The target was the HopJ type III effector protein from Pseudomonadota.

Target sequence: MTIQDLITQVRSQPQSVEFSQVINAIQQHYQYTATAFTNGDVVNEKGSNEGSCKIFYFAQLNQLTESETLHLFGTFYRKDVLQHPKANDHGNIRNFMNTGWRGIKFESAALAPLKA

Starting binder sequence: PPFSAARLLRLLRNSPDYRIILEEMKYMDPIDAFEMLKEVVAEVLGKGGKSAKEAEEEFDDEDIYDLMKLLMEELKEQ

The two are predicted to dock like this:
């Protein structure tokens, strides 16, 4: 799956996006380097929450909206978070719903494009 | 036939690493547990002579998500 295919899918049919589909596409097209990052009050040390690290950096790099970015988390967003708004799991997803892109800061580049 | 979450659970329970997998899950964020289970299941299925890609075709995200929920429920009963 190309990156453009993934972006088109999340924009046109966001409910169809699966977490592993996104992670696999990122791994196929980018070199990942672990980095610390903050998401509002959620502090993520280097090497922790790597799925969130990849998704937030990818979405920022490709200028996705906050809504499009949340759908990249698939059932973690749609089931765990949306169907349980008072639960305390998924701190990165839940905080991003509150502070959005303003709250995101990476210490270094998490993704670098691979040559095709 | 595709592997359901229940079938995957039975395969994992027969794995020599099952208790280690459960202990690691206790301390993991759910997304990290999901990623670990995907790798573990692919590895268990790959011992049957499948490539990692072929093993991934036997299940999808929903199967791994359901498996994760079944294991988390088992941990609560301990």
């Amino acid at each position: 799956m190309t990156i453009q295919d993934l972006i088109t899918q999340v924009r046109s049919q966001p409910q169809s996006v699966e977490f592993s589909q996104v992670i696999n596409a990122i791994q196929q097209h980018y070199q990942y380097t672990a980095t610390a990052f903050t998401n509002g009050d959620v502090v993520n040390e280097k090497g922790s929450n790597e799925g969130s690290c990849k998704i937030f950096y990818f979405a920022q790099l490709n200028q996705l909206t906050e809504s499009e970015t949340l759908h990249l988390f698939g059932t973690f967003y749609r089931k765990d978070v949306l169907q349980h708004p008072k639960a305390n799991d998924h701190g990165n997803i839940r905080n991003f719903m509150n502070t959005g892109w303003r709250g995101i800061k990476f210490e270094s580049a998490a993704l670098a494009p691979l040559k095709a | 036939p595709p592997f359901s979450a229940a079938r995957l659970l039975r395969l994992l329970r027969n794995s020599p690493d099952y208790r280690i997998i459960l202990e690691e899950m206790k301390y993991m964020d759910p997304i990290d547990a999901f990623e670990m289970l995907k790798e573990v299941v692919a590895e268990v299925l790959g011992k049957g002579g499948k490539s990692a890609k072929e093993a991934e075709e036997e299940f999808d995200d929903e199967d791994i998500y359901d498996l994760m929920k079944l294991l988390m429920e088992e941990l609560k009963e301990q």

All structures and binding effects below were predicted by a model rather than measured, and experiments might show something different.

## Design 1: M68L

M68L raised the predicted affinity and became the parent sequence. Methionine and leucine at this helix 5 position both lay against target F76, so the less flexible leucine may simply have fitted the ring better. Binder D29 and D32 also came into contact with target N49, with D32 hydrogen bonding to its backbone.

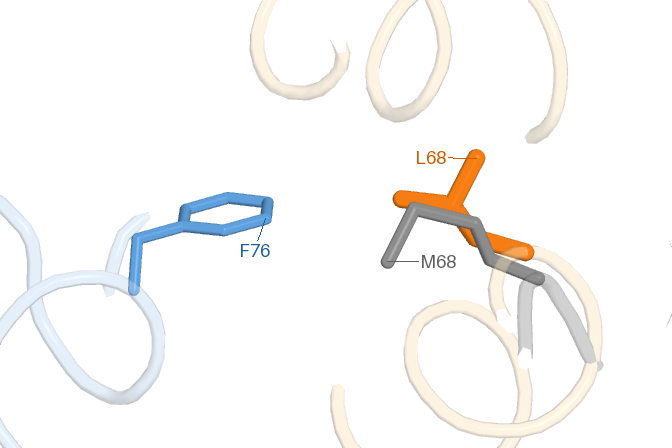
M68L beside target F76, with the old side chain in gray, the new one in orange and the target in blue. Here and below, any dashes link polar atoms that lie close in one sampled model; the text counts only contacts that most of the models share.

## Design 2: D29E+I31V+E35Q+Y65W

With D29E+I31V+E35Q+Y65W, predicted affinity was much lower, and the parent sequence stayed. The binder could not be placed reliably on the target. In the parent, I31 had nestled among target F19, F73, F76 and H90, and Y65 had hydrogen bonded to target D80. The shorter valine may have underfilled that aromatic patch, though any of the changes could have contributed.

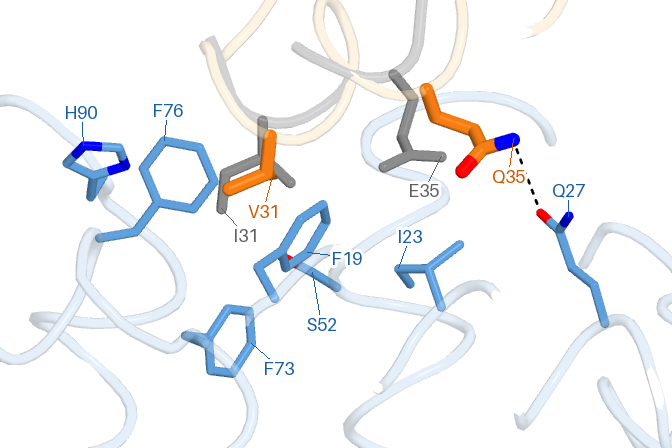
I31V and E35Q with target F19, I23, F73, F76 and H90.

## Design 3: K38H

K38H left predicted affinity about the same and was not kept. The helix 3 lysine had hydrogen bonded to target S20, which histidine only grazed. Binder E35 gained a hydrogen bond to target Q27 and a salt bridge with K54 but left F19, so gains and losses may have cancelled.

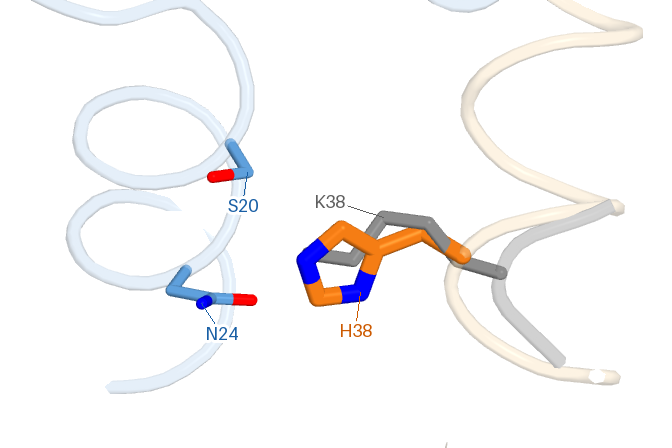
K38H near target S20 and N24.

## Design 4: D29E+P30K+E35R+L68Q

Predicted affinity fell sharply for D29E+P30K+E35R+L68Q, which was discarded. No dependable bound structure emerged. L68Q made the side chain facing target F76 polar, and E35R put a positive charge near target K54. Both were plausible costs, but neither was tested alone.

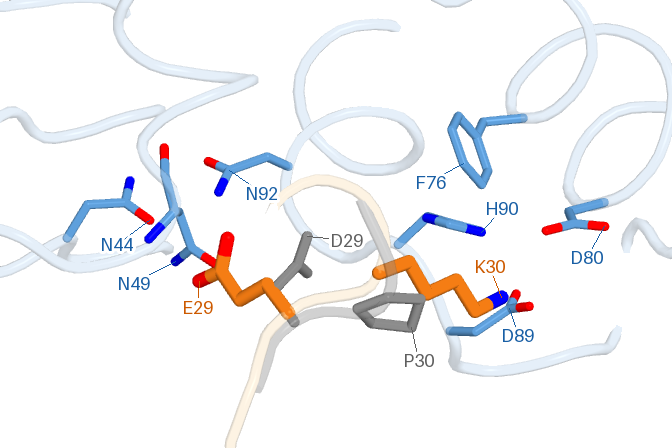
D29E and P30K, laid onto the parent's pose, with target N49, F76, D80, D89 and H90.

## Design 5: K38Y

K38Y gave higher predicted affinity and was carried forward. Tyrosine rested against target S20 in place of lysine's hydrogen bond. As with histidine, binder E35 paired with target K54, and this time binder D61 also hydrogen bonded to the backbone of target F19. The larger ring may have covered the surface around S20 better than either lysine or histidine.

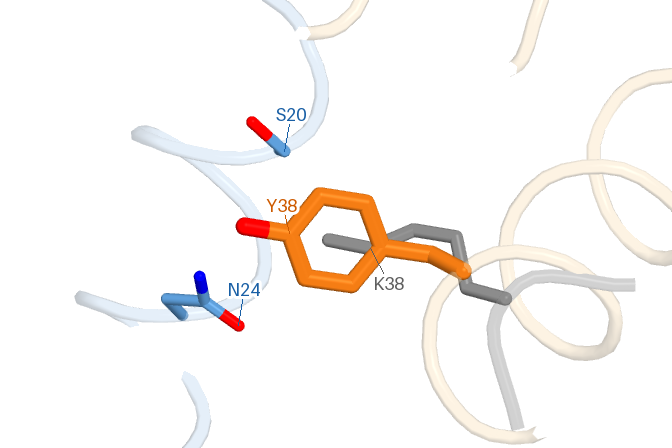
K38Y near target S20 and N24.

## Design 6: D29M+I31L+E39Y+K69R

D29M+I31L+E39Y+K69R had much lower predicted affinity and was set aside. M29 still touched target N49, and Y39 gained a hydrogen bond to target Q27. L31 kept the target's phenylalanines and reached G51 but lost H90, while R69 gave up lysine's salt bridge with target D80. Binder D32 also lost its hydrogen bond to the target N49 backbone, and binder E62 its salt bridge with target K79. Together, these losses probably outweighed the gains.

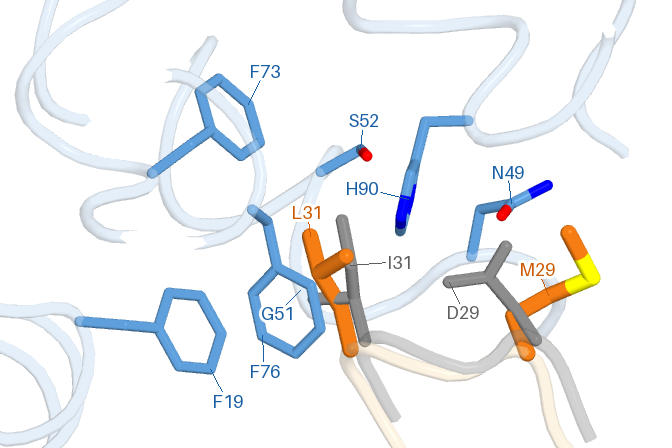
I31L and D29M with target F19, N49, G51, F73, F76 and H90.

## Design 7: K47E+A55V+Y65F+M72D

Predicted affinity was lower with K47E+A55V+Y65F+M72D, so the parent sequence was retained. Only binder position 65 was in regular contact with the target. Phenylalanine stayed against target T75, F76 and D80 but lost K79 and, lacking a hydroxyl, the hydrogen bond to D80. That may have mattered, although the other changes could have unsettled the binder's fold.

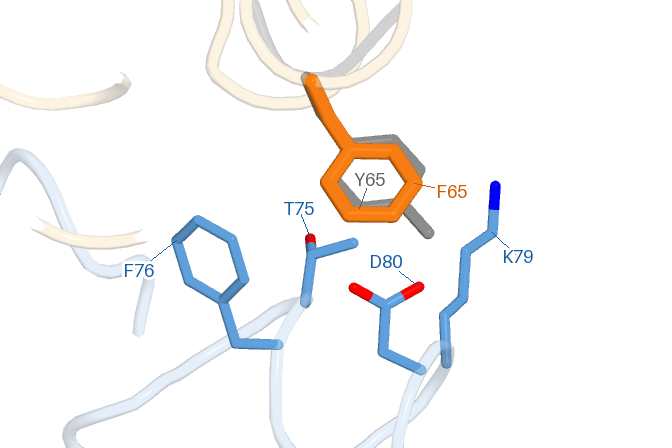
Y65F with target T75, F76, K79 and D80.

## Design 8: D29T+D32M+E39P+Y65K

The combination D29T+D32M+E39P+Y65K lowered predicted affinity greatly and was dropped. The model found no convincing way to dock it. Binder D32 had hydrogen bonded to the backbone of target N49, E50 and G51, a role that methionine's side chain could not fill. Proline at 39 may also have distorted helix 3.

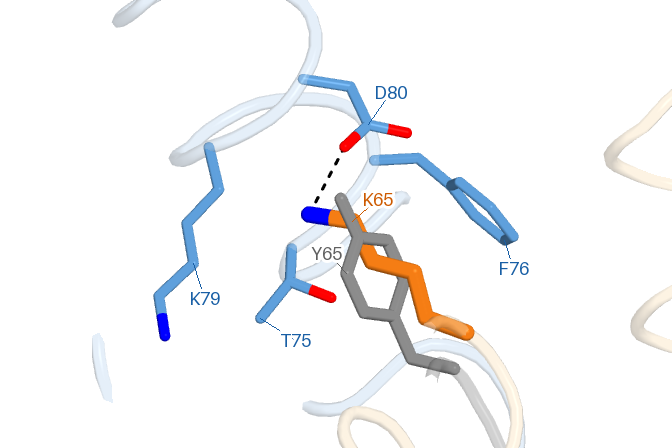
Y65K with target T75, F76, K79 and D80.

## Design 9: P30K+A42V+E56Q+Y65R

For P30K+A42V+E56Q+Y65R, predicted affinity was higher, making this the parent sequence. Where proline had only brushed the target, K30 formed a salt bridge with target D89 and leaned on H90. R65 traded tyrosine's contacts with target F76 and K79 for a hydrogen bond to T75 and a salt bridge with D80. V42 stayed clear of the target, and Q56 hardly reached target N24.

Elsewhere, binder Y38 gained a hydrogen bond to target N24, while binder L68 left target F76 and binder K69 lost its pairing with target D80. Placing positive charges beside the target's aspartates was a likely benefit, but no single change could be credited.

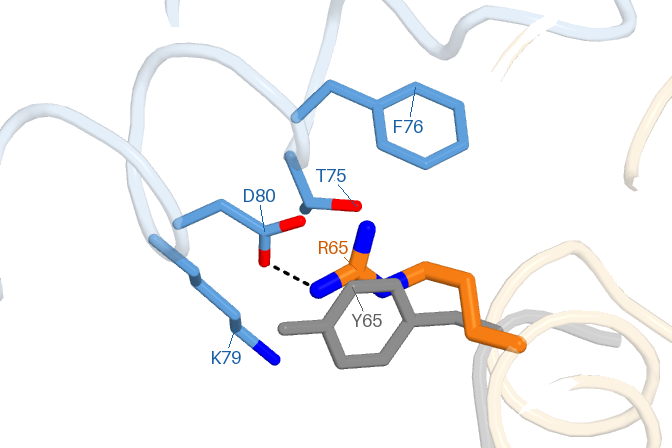
Y65R with target T75, F76, K79 and D80.

## Design 10: K30E+D32E+F34N+Y38P

K30E+D32E+F34N+Y38P brought a large drop in predicted affinity and was not adopted. Its position on the target was uncertain. K30E reversed the charge facing target D89, and D32E lengthened the side chain that bound the target backbone around E50. F34N removed a ring from target F19 and F76, and Y38P put proline into helix 3. Any of these could have been costly.

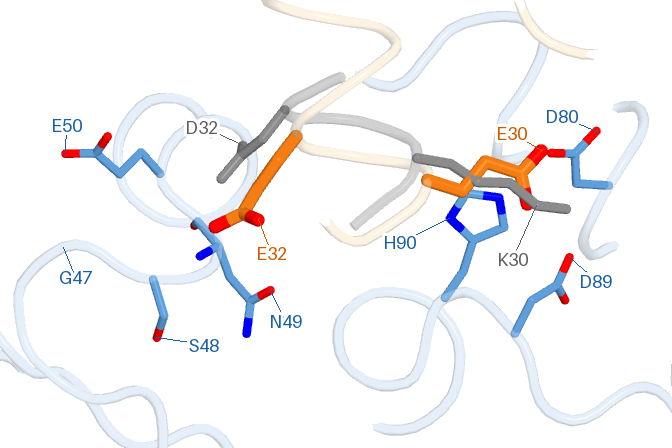
D32E and K30E, laid onto the parent's pose, with target N49, E50, D80, D89 and H90.

## Design 11: K30R

Predicted affinity was essentially unchanged by K30R, and lysine stayed. Arginine preserved the salt bridge with target D89 and the contact with H90, and also paired with D80. The added pairing brought no clear benefit, perhaps because binder R65 already engaged D80.

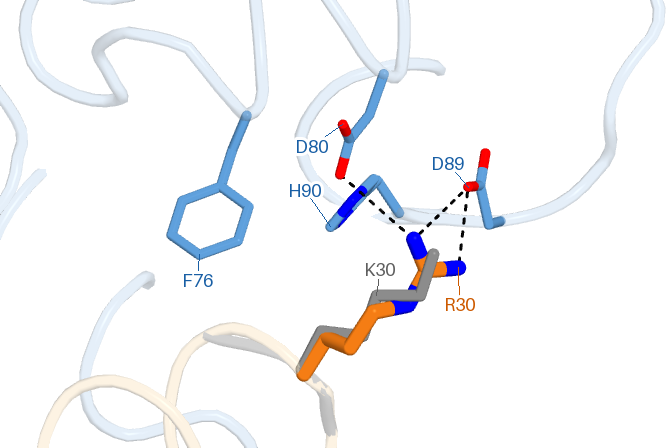
K30R with target F76, D80, D89 and H90.

## Design 12: E39F

E39F made no clear difference to predicted affinity, and the parent sequence stood. Glutamate had scarcely reached target Q27, whereas phenylalanine spread across I23, N24 and Q27. Binder F34 and Y38 also met target I23. The contacts did not explain why this broader coverage had so little effect.

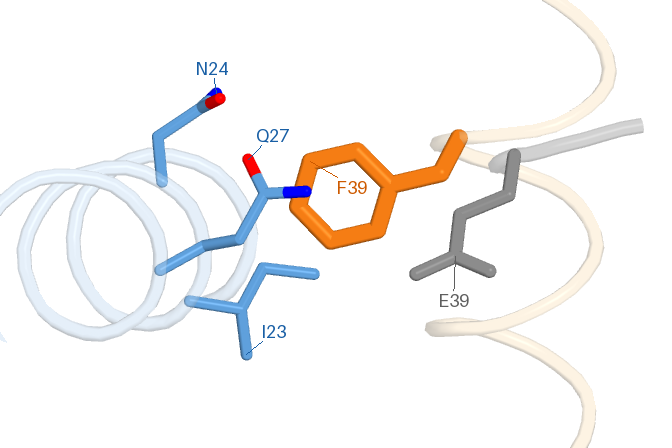
E39F with target I23, N24 and Q27.

## Design 13: R65K

With R65K, predicted affinity held level, so arginine was retained. Lysine kept the salt bridge with target D80, still hydrogen bonded to T75 and also touched F76. Either long, positive side chain seemed able to do this job, suggesting that Y65K had not been the main problem in design 8.

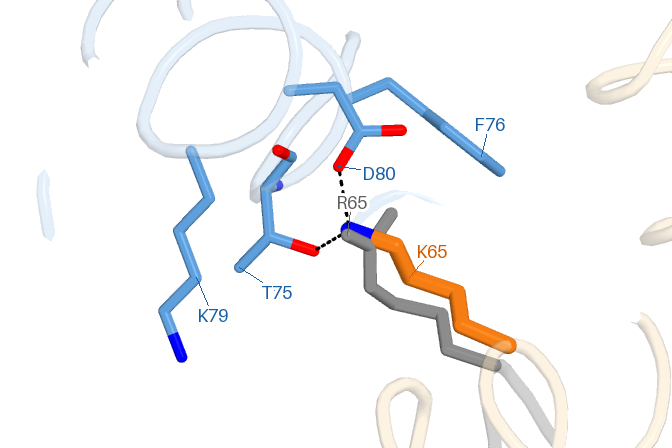
R65K with target T75, F76, K79 and D80.

## Design 14: D32G+F34Y+E35T+E39R

D32G+F34Y+E35T+E39R was far lower in predicted affinity and went no further. It yielded no trustworthy complex. Glycine removed the side chain that had gripped the backbone of target N49 to G51, and threonine could not keep the salt bridge with target K54. F34Y also added a hydroxyl near target F19 and F76. Their separate effects were unknown.

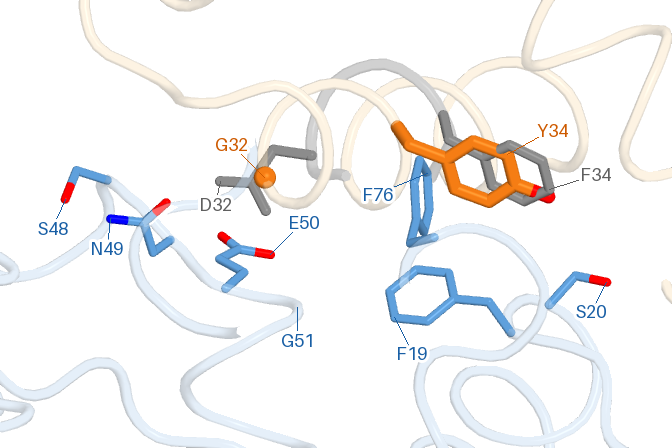
F34Y and D32G with target F19, S20, N49, E50, G51 and F76.

## Design 15: D32A+E35F+Y38V+Q56Y

Predicted affinity dropped steeply with D32A+E35F+Y38V+Q56Y, leaving the parent sequence in place. The binding arrangement was unresolved. The binder had lost both the aspartate at 32 and the glutamate that paired with target K54, along with the tyrosine touching target S20 and N24. Hydrophobic replacements apparently did not make up for these polar interactions.

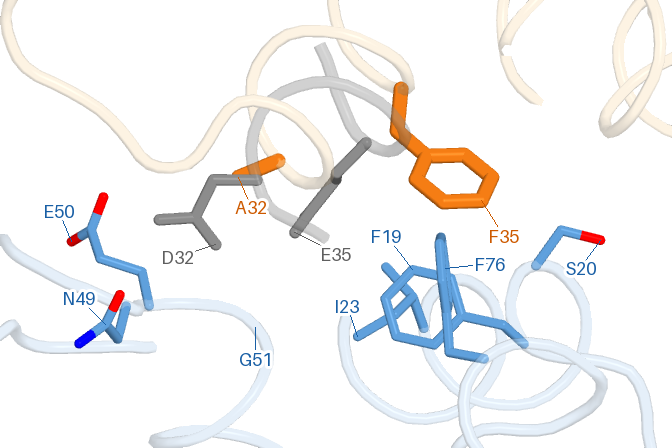
D32A and E35F, laid onto the parent's pose, with target F19, I23, N49, E50 and G51.

## Design 16: F3E+E39F+G46V+E77R

F3E+E39F+G46V+E77R increased predicted affinity and took over as the parent sequence. F39 again covered target I23, N24 and Q27, binder F34 and Y38 reached target I23, and binder R65 touched target F76. Binder positions 3, 46 and 77 made no lasting contact before or after. Since E39F alone had been neutral, the other changes probably contributed, perhaps through the binder's fold, but the contacts did not show how.

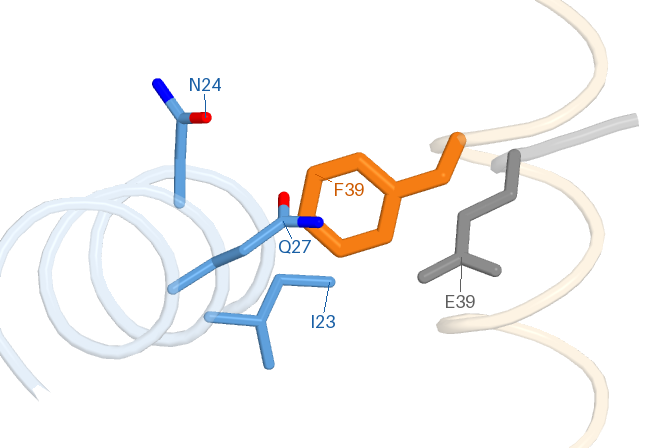
E39F with target I23, N24 and Q27.

## Design 17: D63Y

D63Y lowered predicted affinity and was not carried forward. Neither side chain at this helix 5 position engaged the target, yet binder F34 lost contact with target I23 and binder R65 no longer lay against target T75. Binder Q56 moved onto target N24. The effect was presumably indirect, possibly a small shift in the binder's helices.

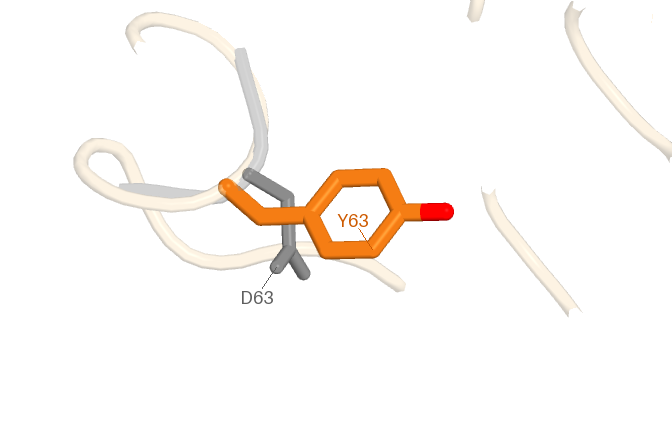
D63Y, with no target residue close enough to be drawn.

## Design 18: K30Q+E35N+F39I+D61V

Predicted affinity was much lower for K30Q+E35N+F39I+D61V, which was not kept. The model could not settle on a bound position. Neutral side chains at 30 and 35 removed the charges that had paired with target D89 and K54, and isoleucine replaced the ring over target I23. Valine at 61 lacked aspartate's means of hydrogen bonding to target S20 and the backbone of F19 and S20. The losses may have added up.

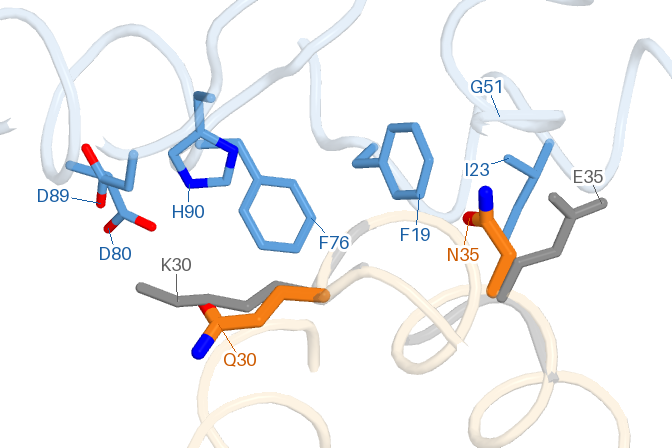
K30Q and E35N, laid onto the parent's pose, with target F19, I23, F76, D89 and H90.

## What the predictions favored

Design 16 was the best overall, with a confidently modelled interface and much higher predicted affinity than the starting binder. It carried F3E+P30K+K38Y+E39F+A42V+G46V+E56Q+Y65R+M68L+E77R.

Final binder sequence: PPESAARLLRLLRNSPDYRIILEEMKYMDKIDAFEMLYFVVVEVLVKGGKSAKEAQEEFDDEDIRDLLKLLMEELKRQ

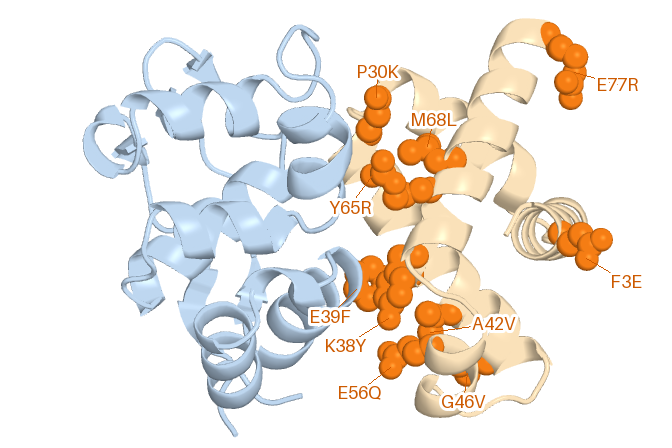
The final complex, with the target in pale blue, the binder in pale orange and side chains that differ from the start as orange spheres.

The predictions favored a hydrophobic center on binder helix 3, with I31 and F34 against the target's aromatic patch around F19 and F76. Tyrosine at 38, beside target S20, I23 and N24, improved predicted affinity on its own, as did leucine at 68, although that residue later left the interface. Phenylalanine at 39 extended the contact to target Q27 but was neutral alone.

Around this center, the favored designs matched the target's polar groups. Lysine or arginine served at binder position 30, facing target D89, and at 65, facing target D80. Binder E35 and E62 paired with target K54 and K79. Binder D32 and D61 hydrogen bonded to the target backbone at E50 and G51 and at F19 and S20, respectively, despite the nearby negative charges of target E50 and E18.

The predictions argued against replacing binder D29, I31, D32, F34, E35 or D61, or putting proline in the middle of helix 3. Every such design had much lower predicted affinity, though each carried several changes, so the individual costs remained uncertain. Tyrosine at binder position 63 was also disfavored, even though it never engaged the target.